# Reshaping a minibinder for a LysR-family protein

A lone histidine sat amid the leucines, isoleucines and glutamates of the binding site, offering a ring that could both pack and hydrogen-bond. It belonged to the target, a LysR-family helix-turn-helix regulatory protein from Thermoactinomycetaceae.

Target sequence: MEIYQLRYFLTIVKCKNFTKAAKQLHITQPALSKQMKCLEEEMRQKLLLRTRKGVQLTPEGKLLKKHAETILMEVEKVNQYIKKESV

Starting 90-residue minibinder: SRTILKLIIKAYIRRLIKRFIKSVKKKGGADKKDIDDIIKAVEKADASNFEKTFSDVDKAIDSSNFSKDFKNSLKNFIKLYLRIAKDLKE

Predicted complex (target, then binder):
């Protein structure tokens, strides 16, 4: 599991659409879909469901969303700290 | 299952804590003893006694030479780790 995979996941959740999320991330939709399959395989869980109403979260997807939001927020704070201390 | 997912997320957060502490050590300013004390406290964390465990880790972080901003971020990761560990116990 990588930080960029969590960013991709949360972007899909926000956009509720793989194609729109891929455009926002500046990657192809097949590349985004492949990364989400890799993430689901690592987590051993289905996280996303494509429905006629758009992309929905499984119960496991909702759990990951909650924790991914906190993880990314704190990672950004640490990255800013490391940049300030790099010199 | 949500149990498996929680275990994987918990392990990932623990790895992130170690990576961030190591990154700050490489930039200088952190004593090896401070780093080892924090890691040891995290590894001894017991979700059944969340407040005592957080208090012990909090004291180890506060006694370190880390900056206030890094200490706060590290405490937030540890709170998340312990909350998930508590959820896993039942």
């Amino acid at each position: 599991m990588e930080i960029y995979q969590l960013r991709y996941f949360l972007t899909i959740v926000k956009c509720k659409n793989f194609t729109k999320a891929a455009k926002q991330l500046h990657i192809t939709q097949p590349a985004l879909s492949k990364q989400m399959k890799c993430l689901e395989e690592e987590m051993r869980q289905k996280l996303l469901l494509r429905t006629r109403k758009g992309v929905q979260l499984t119960p496991e997807g909702k759990l990951l969303k909650k924790h991914a939001e906190t993880i990314l927020m704190e990672v950004e704070k640490v990255n800013q700290y490391i940049k300030k201390e790099s010199v | 299952s949500r149990t498996i997912l929680k275990l994987i997320i918990k392990a990932y957060i623990r790895r992130l804590i170690k990576r961030f502490i190591k990154s700050v050590k490489k930039k200088g300013g952190a004593d090896k003893k401070d780093i080892d004390d924090i890691i040891k406290a995290v590894e001894k964390a017991d979700a059944s006694n969340f407040e005592k465990t957080f208090s012990d880790v909090d004291k180890a972080i506060d006694s370190s030479n880390f900056s206030k901003d890094f200490k706060n971020s590290l405490k937030n990761f540890i709170k998340l780790y312990l909350r998930i560990a508590k959820d896993l116990k039942e």

All structures and binding outcomes described here were computed, not measured. Each mutant was made by editing the current lead, the best binder so far, and was compared with it.

## 1. I9K, Y12S and F77N

Binder Ile9 touched target Met43, Leu64 and His67; Tyr12 met target Met1, Ile3 and Ile71; and Phe77 lay against target Glu74 and Val75. The predicted effect of I9K, Y12S and F77N on affinity was detrimental. The mutant could not be placed reliably and was dropped. Losing hydrophobic surface probably hurt, though no single edit could be blamed.

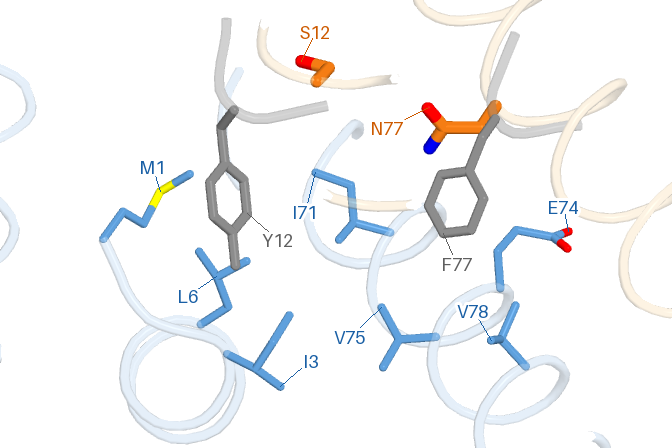
Y12S and F77N overlaid on the earlier pose, with old side chains gray, new ones orange, and target residues, including Ile3, Ile71 and Val75, blue. Throughout, dashed lines are the polar contacts of just the one model drawn; the discussion ignores those that don't recur across predictions.

## 2. L5I

In the binder's first helix, Leu5 contacted target Met43, Glu60 and Leu63. The computed verdict on L5I was improved binding, making this the current lead. Ile5 kept target Met43 and Glu60 but left Leu63, so the contacts offered no clear explanation.

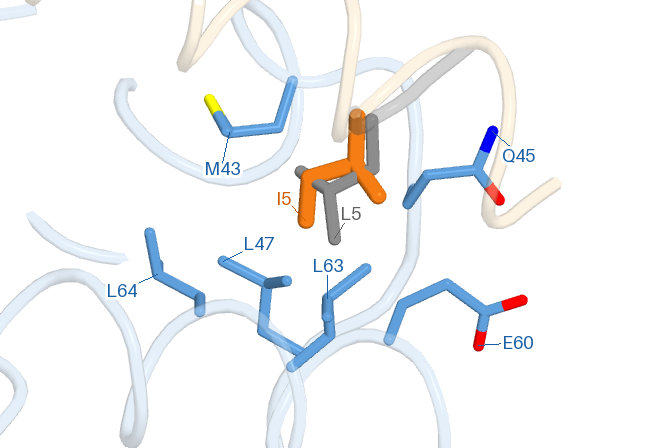
L5I beside target Met43, Glu60 and Leu63.

## 3. L80I

Leu80, in the binder's fourth helix, rested on target Thr70. For L80I, the prediction was greatly weakened binding relative to the current lead. No dependable bound structure emerged, and leucine stayed. Isoleucine branches closer to the backbone, which may have fitted poorly in this version of the interface.

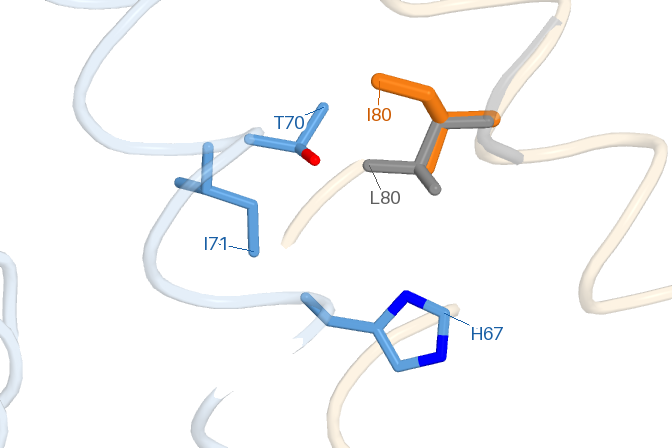
L80I near target His67, Thr70 and Ile71.

## 4. I9L and D69N

Binder Ile9 sat against target Met43, Leu64 and His67, and Asp69 against target Tyr81. Together, I9L and D69N were expected to lower affinity sharply. The mutant was set aside, with no trustworthy pose to explain why such conservative edits cost so much.

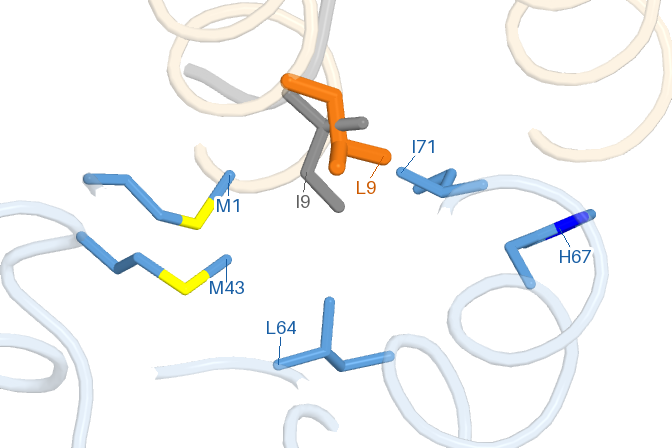
I9L among target Met43, Leu64 and His67.

## 5. Y12D

Y12D replaced a binder ring that touched target Met1 and Ile3. Against the current lead, this mutant was predicted to bind far more weakly and was discarded. Its placement was uncertain, but a short, charged side chain probably suited that nonpolar patch poorly.

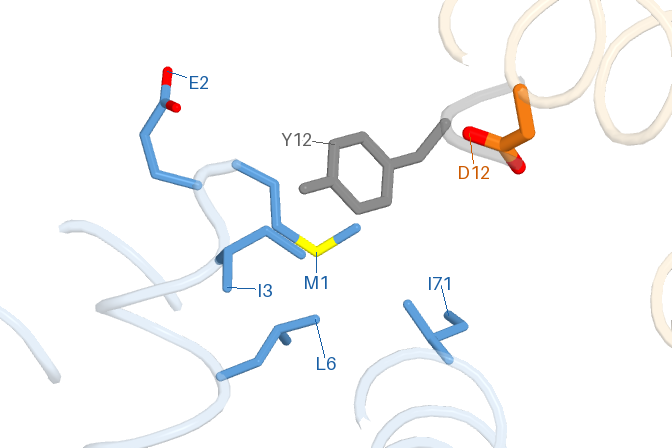
Y12D overlaid on the earlier pose near target Met1 and Ile3.

## 6. L16Q

Binder Leu16 only grazed target Ile71 and Val75. The modelled effect of L16Q on affinity was harmful, so the current lead stood. Gln16 brushed target Val75, and binder Ile5 gained target Gln45 and Leu63, but binder Tyr12 lost target Ile3. Glutamine may have unsettled the tyrosine one helical turn away.

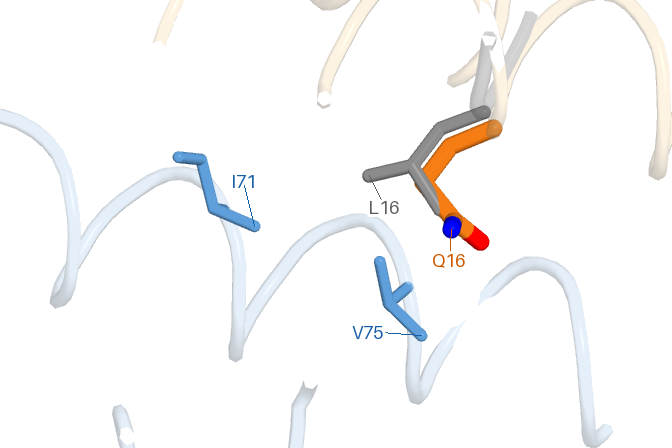
L16Q beside target Ile71 and Val75.

## 7. K6L, I9L and F77L

Binder Lys6 touched target Leu63; Ile9 met target Met43, Leu64 and His67; and Phe77 covered target Glu74, Val75 and Val78. The verdict on K6L, I9L and F77L was better predicted binding, and all were carried forward.

Binder Leu6 and Leu9 kept their predecessors' partners, while Leu77 retained only target Glu74. Binder Ser1 added a backbone hydrogen bond to target Glu60. Leucine plausibly matched target Leu63 better than lysine had, but no edit's contribution was isolated.

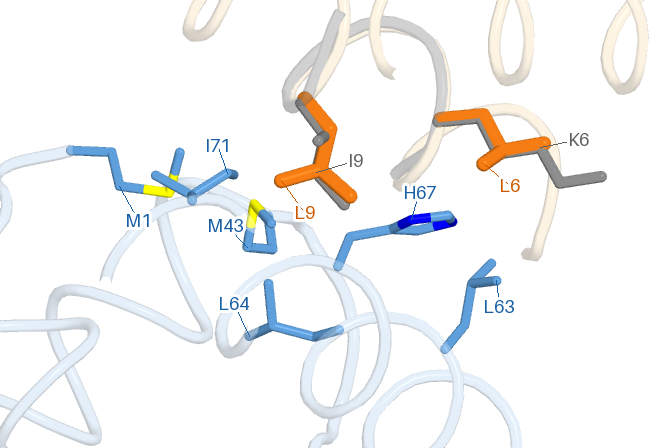
I9L and K6L near target Met43, Leu63, Leu64 and His67.

## 8. L9M, S67I and F70Y

Binder Leu9 contacted target Met43, Leu64 and His67, Ser67 touched target Tyr81, and Phe70 met target Val78 and Tyr81. For L9M, S67I and F70Y, the computed call was roughly unchanged binding, and the current lead remained.

Met9 exchanged target Met43 for Ile71, Ile67 had no lasting partner, and Tyr70 kept only target Tyr81. Gains elsewhere, including binder Ile4 against target Met43, may have offset the losses.

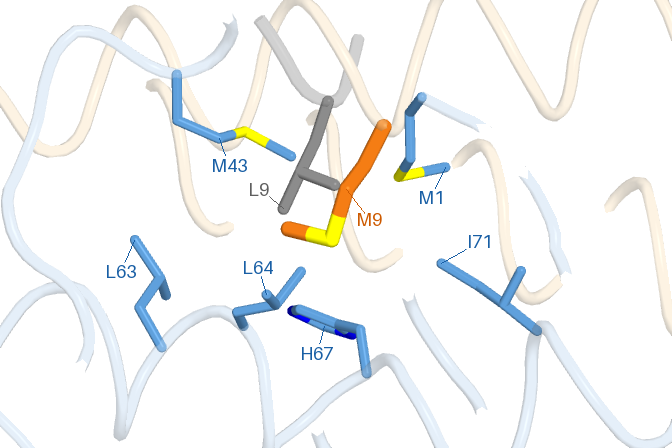
L9M among target Met43, Leu64, His67 and Ile71.

## 9. I8F, L9E and S73A

Binder Ile8 and Leu9 shared target Met43, with Leu9 also reaching target Leu64 and His67, while binder Ser73 hydrogen-bonded to target Glu74. I8F, L9E and S73A were expected to reduce affinity and were not kept.

Phe8 added target Glu42, Glu9 lost target Met43 but hydrogen-bonded to His67, and Ala73 gave up serine's bond. That loss, or burying a charge at position 9, may have outweighed the gains.

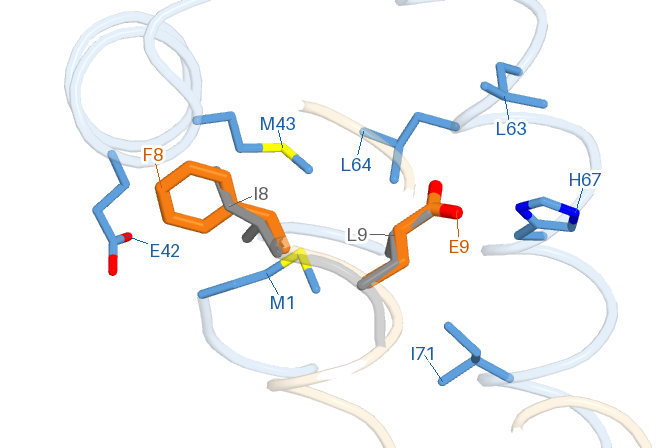
L9E and I8F near target Glu42, Met43 and His67.

## 10. D37K

D37K reversed a charge in the binder's second helix, where Asp37 had no persistent target contact. The mutant and the current lead were predicted to bind about equally, so aspartate stayed. Lys37 also lay away from the target, probably explaining the indifference.

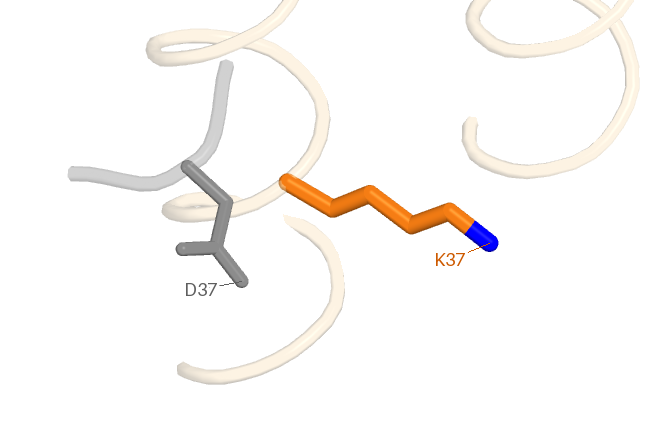
D37K, with no target residue close enough to draw.

## 11. R2K, I13N and S67A

Binder Arg2, Ile13 and Ser67 touched target Leu63, Ile71 and Tyr81, respectively. The predicted effect of R2K, I13N and S67A on affinity was unfavorable, and none was retained. Lys2 and Ala67 preserved their contacts, but Asn13 let go of target Ile71. That was a plausible cause, although binder Ser1 also lost its hydrogen bonds to the target.

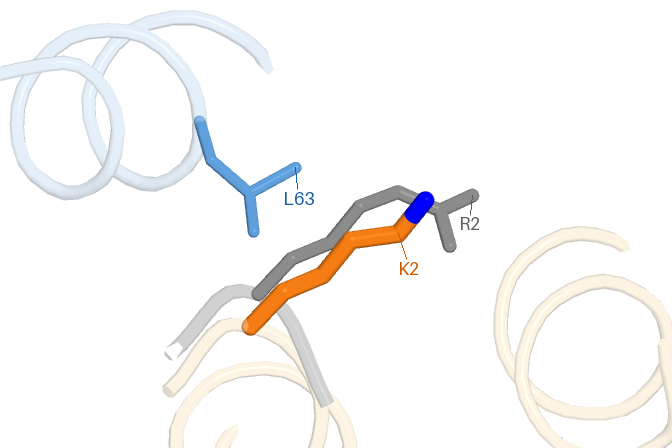
R2K beside target Leu63.

## 12. I35A and D69N

Neither Ile35, in the binder's second helix, nor Asp69 steadily touched the target in the current lead. The modelled verdict on I35A and D69N was stronger binding, and both were adopted.

The new residues made no stable contact either, leaving the gain without a direct explanation. Elsewhere, binder Ile8 gained target Met1 and Glu42, and binder Leu9 traded target Met43 for Met1, suggesting a shift in seating.

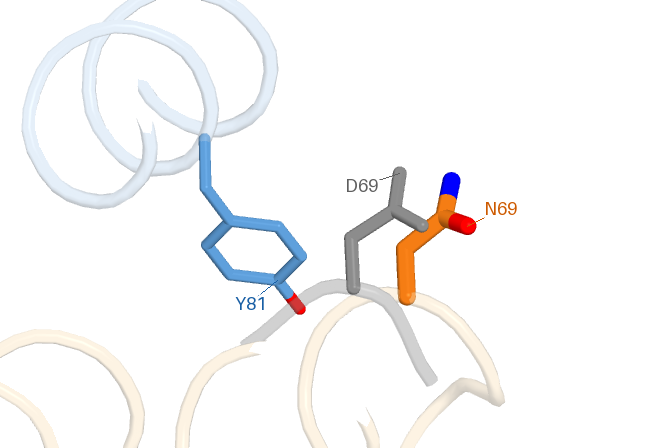
D69N near target Tyr81.

## 13. Y12L, L16Q and I21L

Binder Tyr12 contacted target Met1, Ile3, Ile71 and Val75, Leu16 touched target Val75, and Ile21 had no regular target partner. For Y12L, L16Q and I21L, the call was improved predicted binding, and the mutant became the current lead.

Leu12 nestled against target Met1, Glu2, Ile3 and Leu6, Gln16 met target Ile3, and Leu21 stayed uninvolved. Binder Arg15 hydrogen-bonded to the backbone of target Met1, and binder Arg19 formed a salt bridge with target Glu2. A smaller residue at position 12 may have let the target's N-terminus settle closer, which could explain why L16Q, unfavorable alone, was accommodated here.

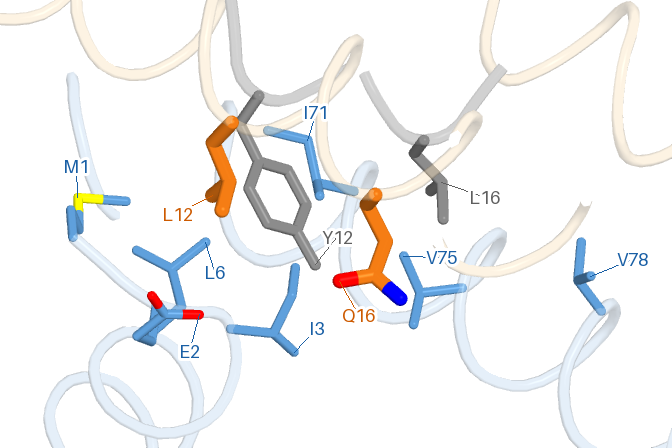
Y12L and L16Q near target Met1, Glu2, Ile3 and Leu6.

## 14. L9F and F70Y

Binder Leu9 lay among target Leu6, Leu64, His67 and Ile71, and Phe70 against target Val78 and Val87. L9F and F70Y were expected to lower affinity greatly and were rejected.

Phe9 added target Met1 and Ala68, while Tyr70 swapped target Val87 for Glu85. Binder Val24 and Phe66 also lost target Val87. Either crowding at position 9 or the new hydroxyl may have loosened the hold on the target's C-terminus.

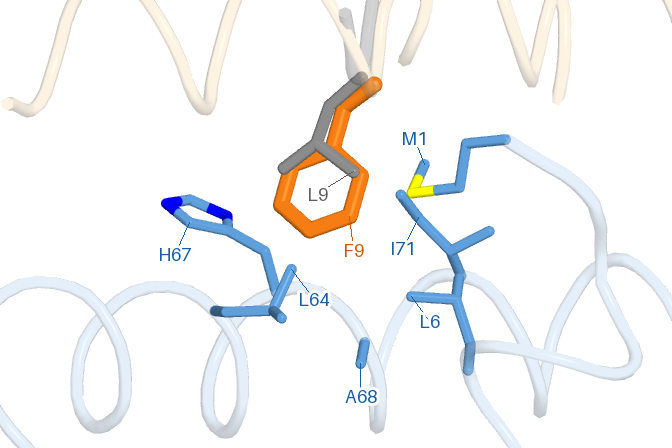
L9F among target Leu6, Leu64, His67, Ala68 and Ile71.

## 15. R19E

R19E reversed the charge of the binder arginine paired with target Glu2. Set against the current lead, the mutant was computed to bind about the same and was not adopted. Glu19 disengaged, but binder Arg15 took over the salt bridge, probably compensating.

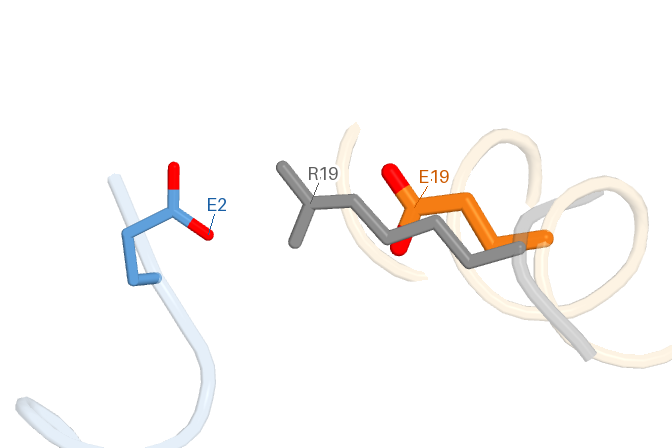
R19E near target Glu2.

## 16. L80I

Binder Leu80 by now touched target Thr70, Ile71 and Glu74. The predicted effect of L80I on affinity was beneficial, and it was kept. Ile80 held target Thr70 and Ile71 but released Glu74, which gained a hydrogen bond from binder Ser73. The intervening edits had perhaps made room for a shape that fared very poorly in mutant 3.

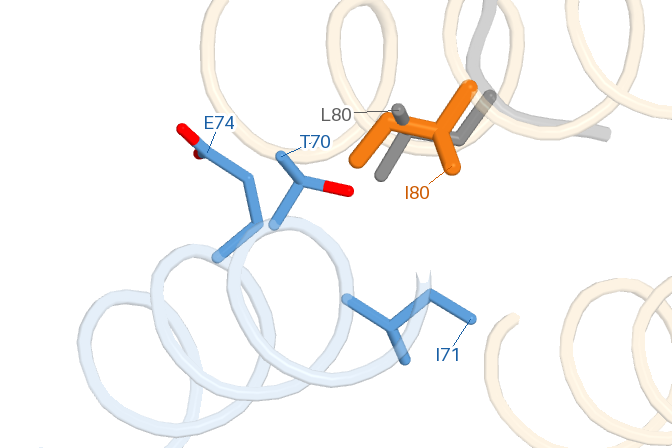
L80I beside target Thr70, Ile71 and Glu74.

## What the predictions favored

Mutant 16 was the best design overall, with far better predicted binding than the start. It carried L5I, K6L, I9L, Y12L, L16Q, I21L, I35A, D69N, F77L and L80I.

Final sequence: SRTIILLILKALIRRQIKRFLKSVKKKGGADKKDADDIIKAVEKADASNFEKTFSDVDKAIDSSNFSKNFKNSLKNLIKIYLRIAKDLKE

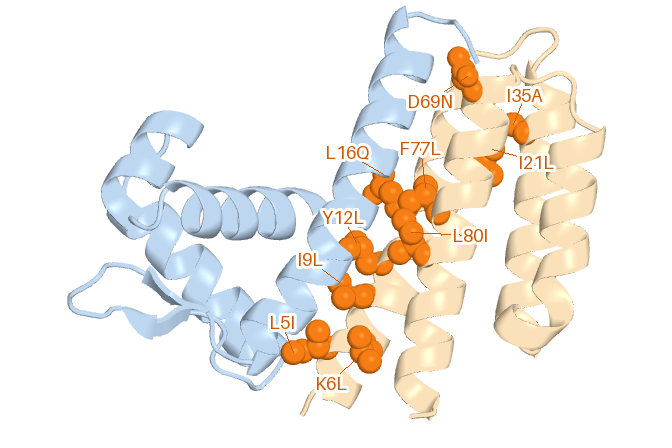
The final complex, with the target pale blue, the binder pale orange and side chains that differ from the start as orange spheres.

The predictions favored a stripe of medium-sized aliphatic side chains along the binder's first helix: Ile5 and Ile8 at target Met43, Leu6 at target Leu63, Leu9 at target Leu64 and His67, Leu12 at the target's N-terminus, and Ile13 at target Ile71. Binder Leu77 and Ile80 packed alongside, while Phe20, Val24 and Phe70 covered the target's nonpolar C-terminal stretch.

Polar groups suited the rim, where binder Arg15 and Arg19 met target Met1 and Glu2, binder Ser73 and Asn76 bonded to target Glu74, and binder Asp87 to target His67.

The models argued against aspartate at binder position 12. Less certainly, because those edits came in groups, they disfavored a charge or an aromatic ring at 9 and small polar residues at 12 or 13. Gln16 and Ile80 appeared in improved binders only alongside other changes, so the predictions did not support transplanting either without its surroundings.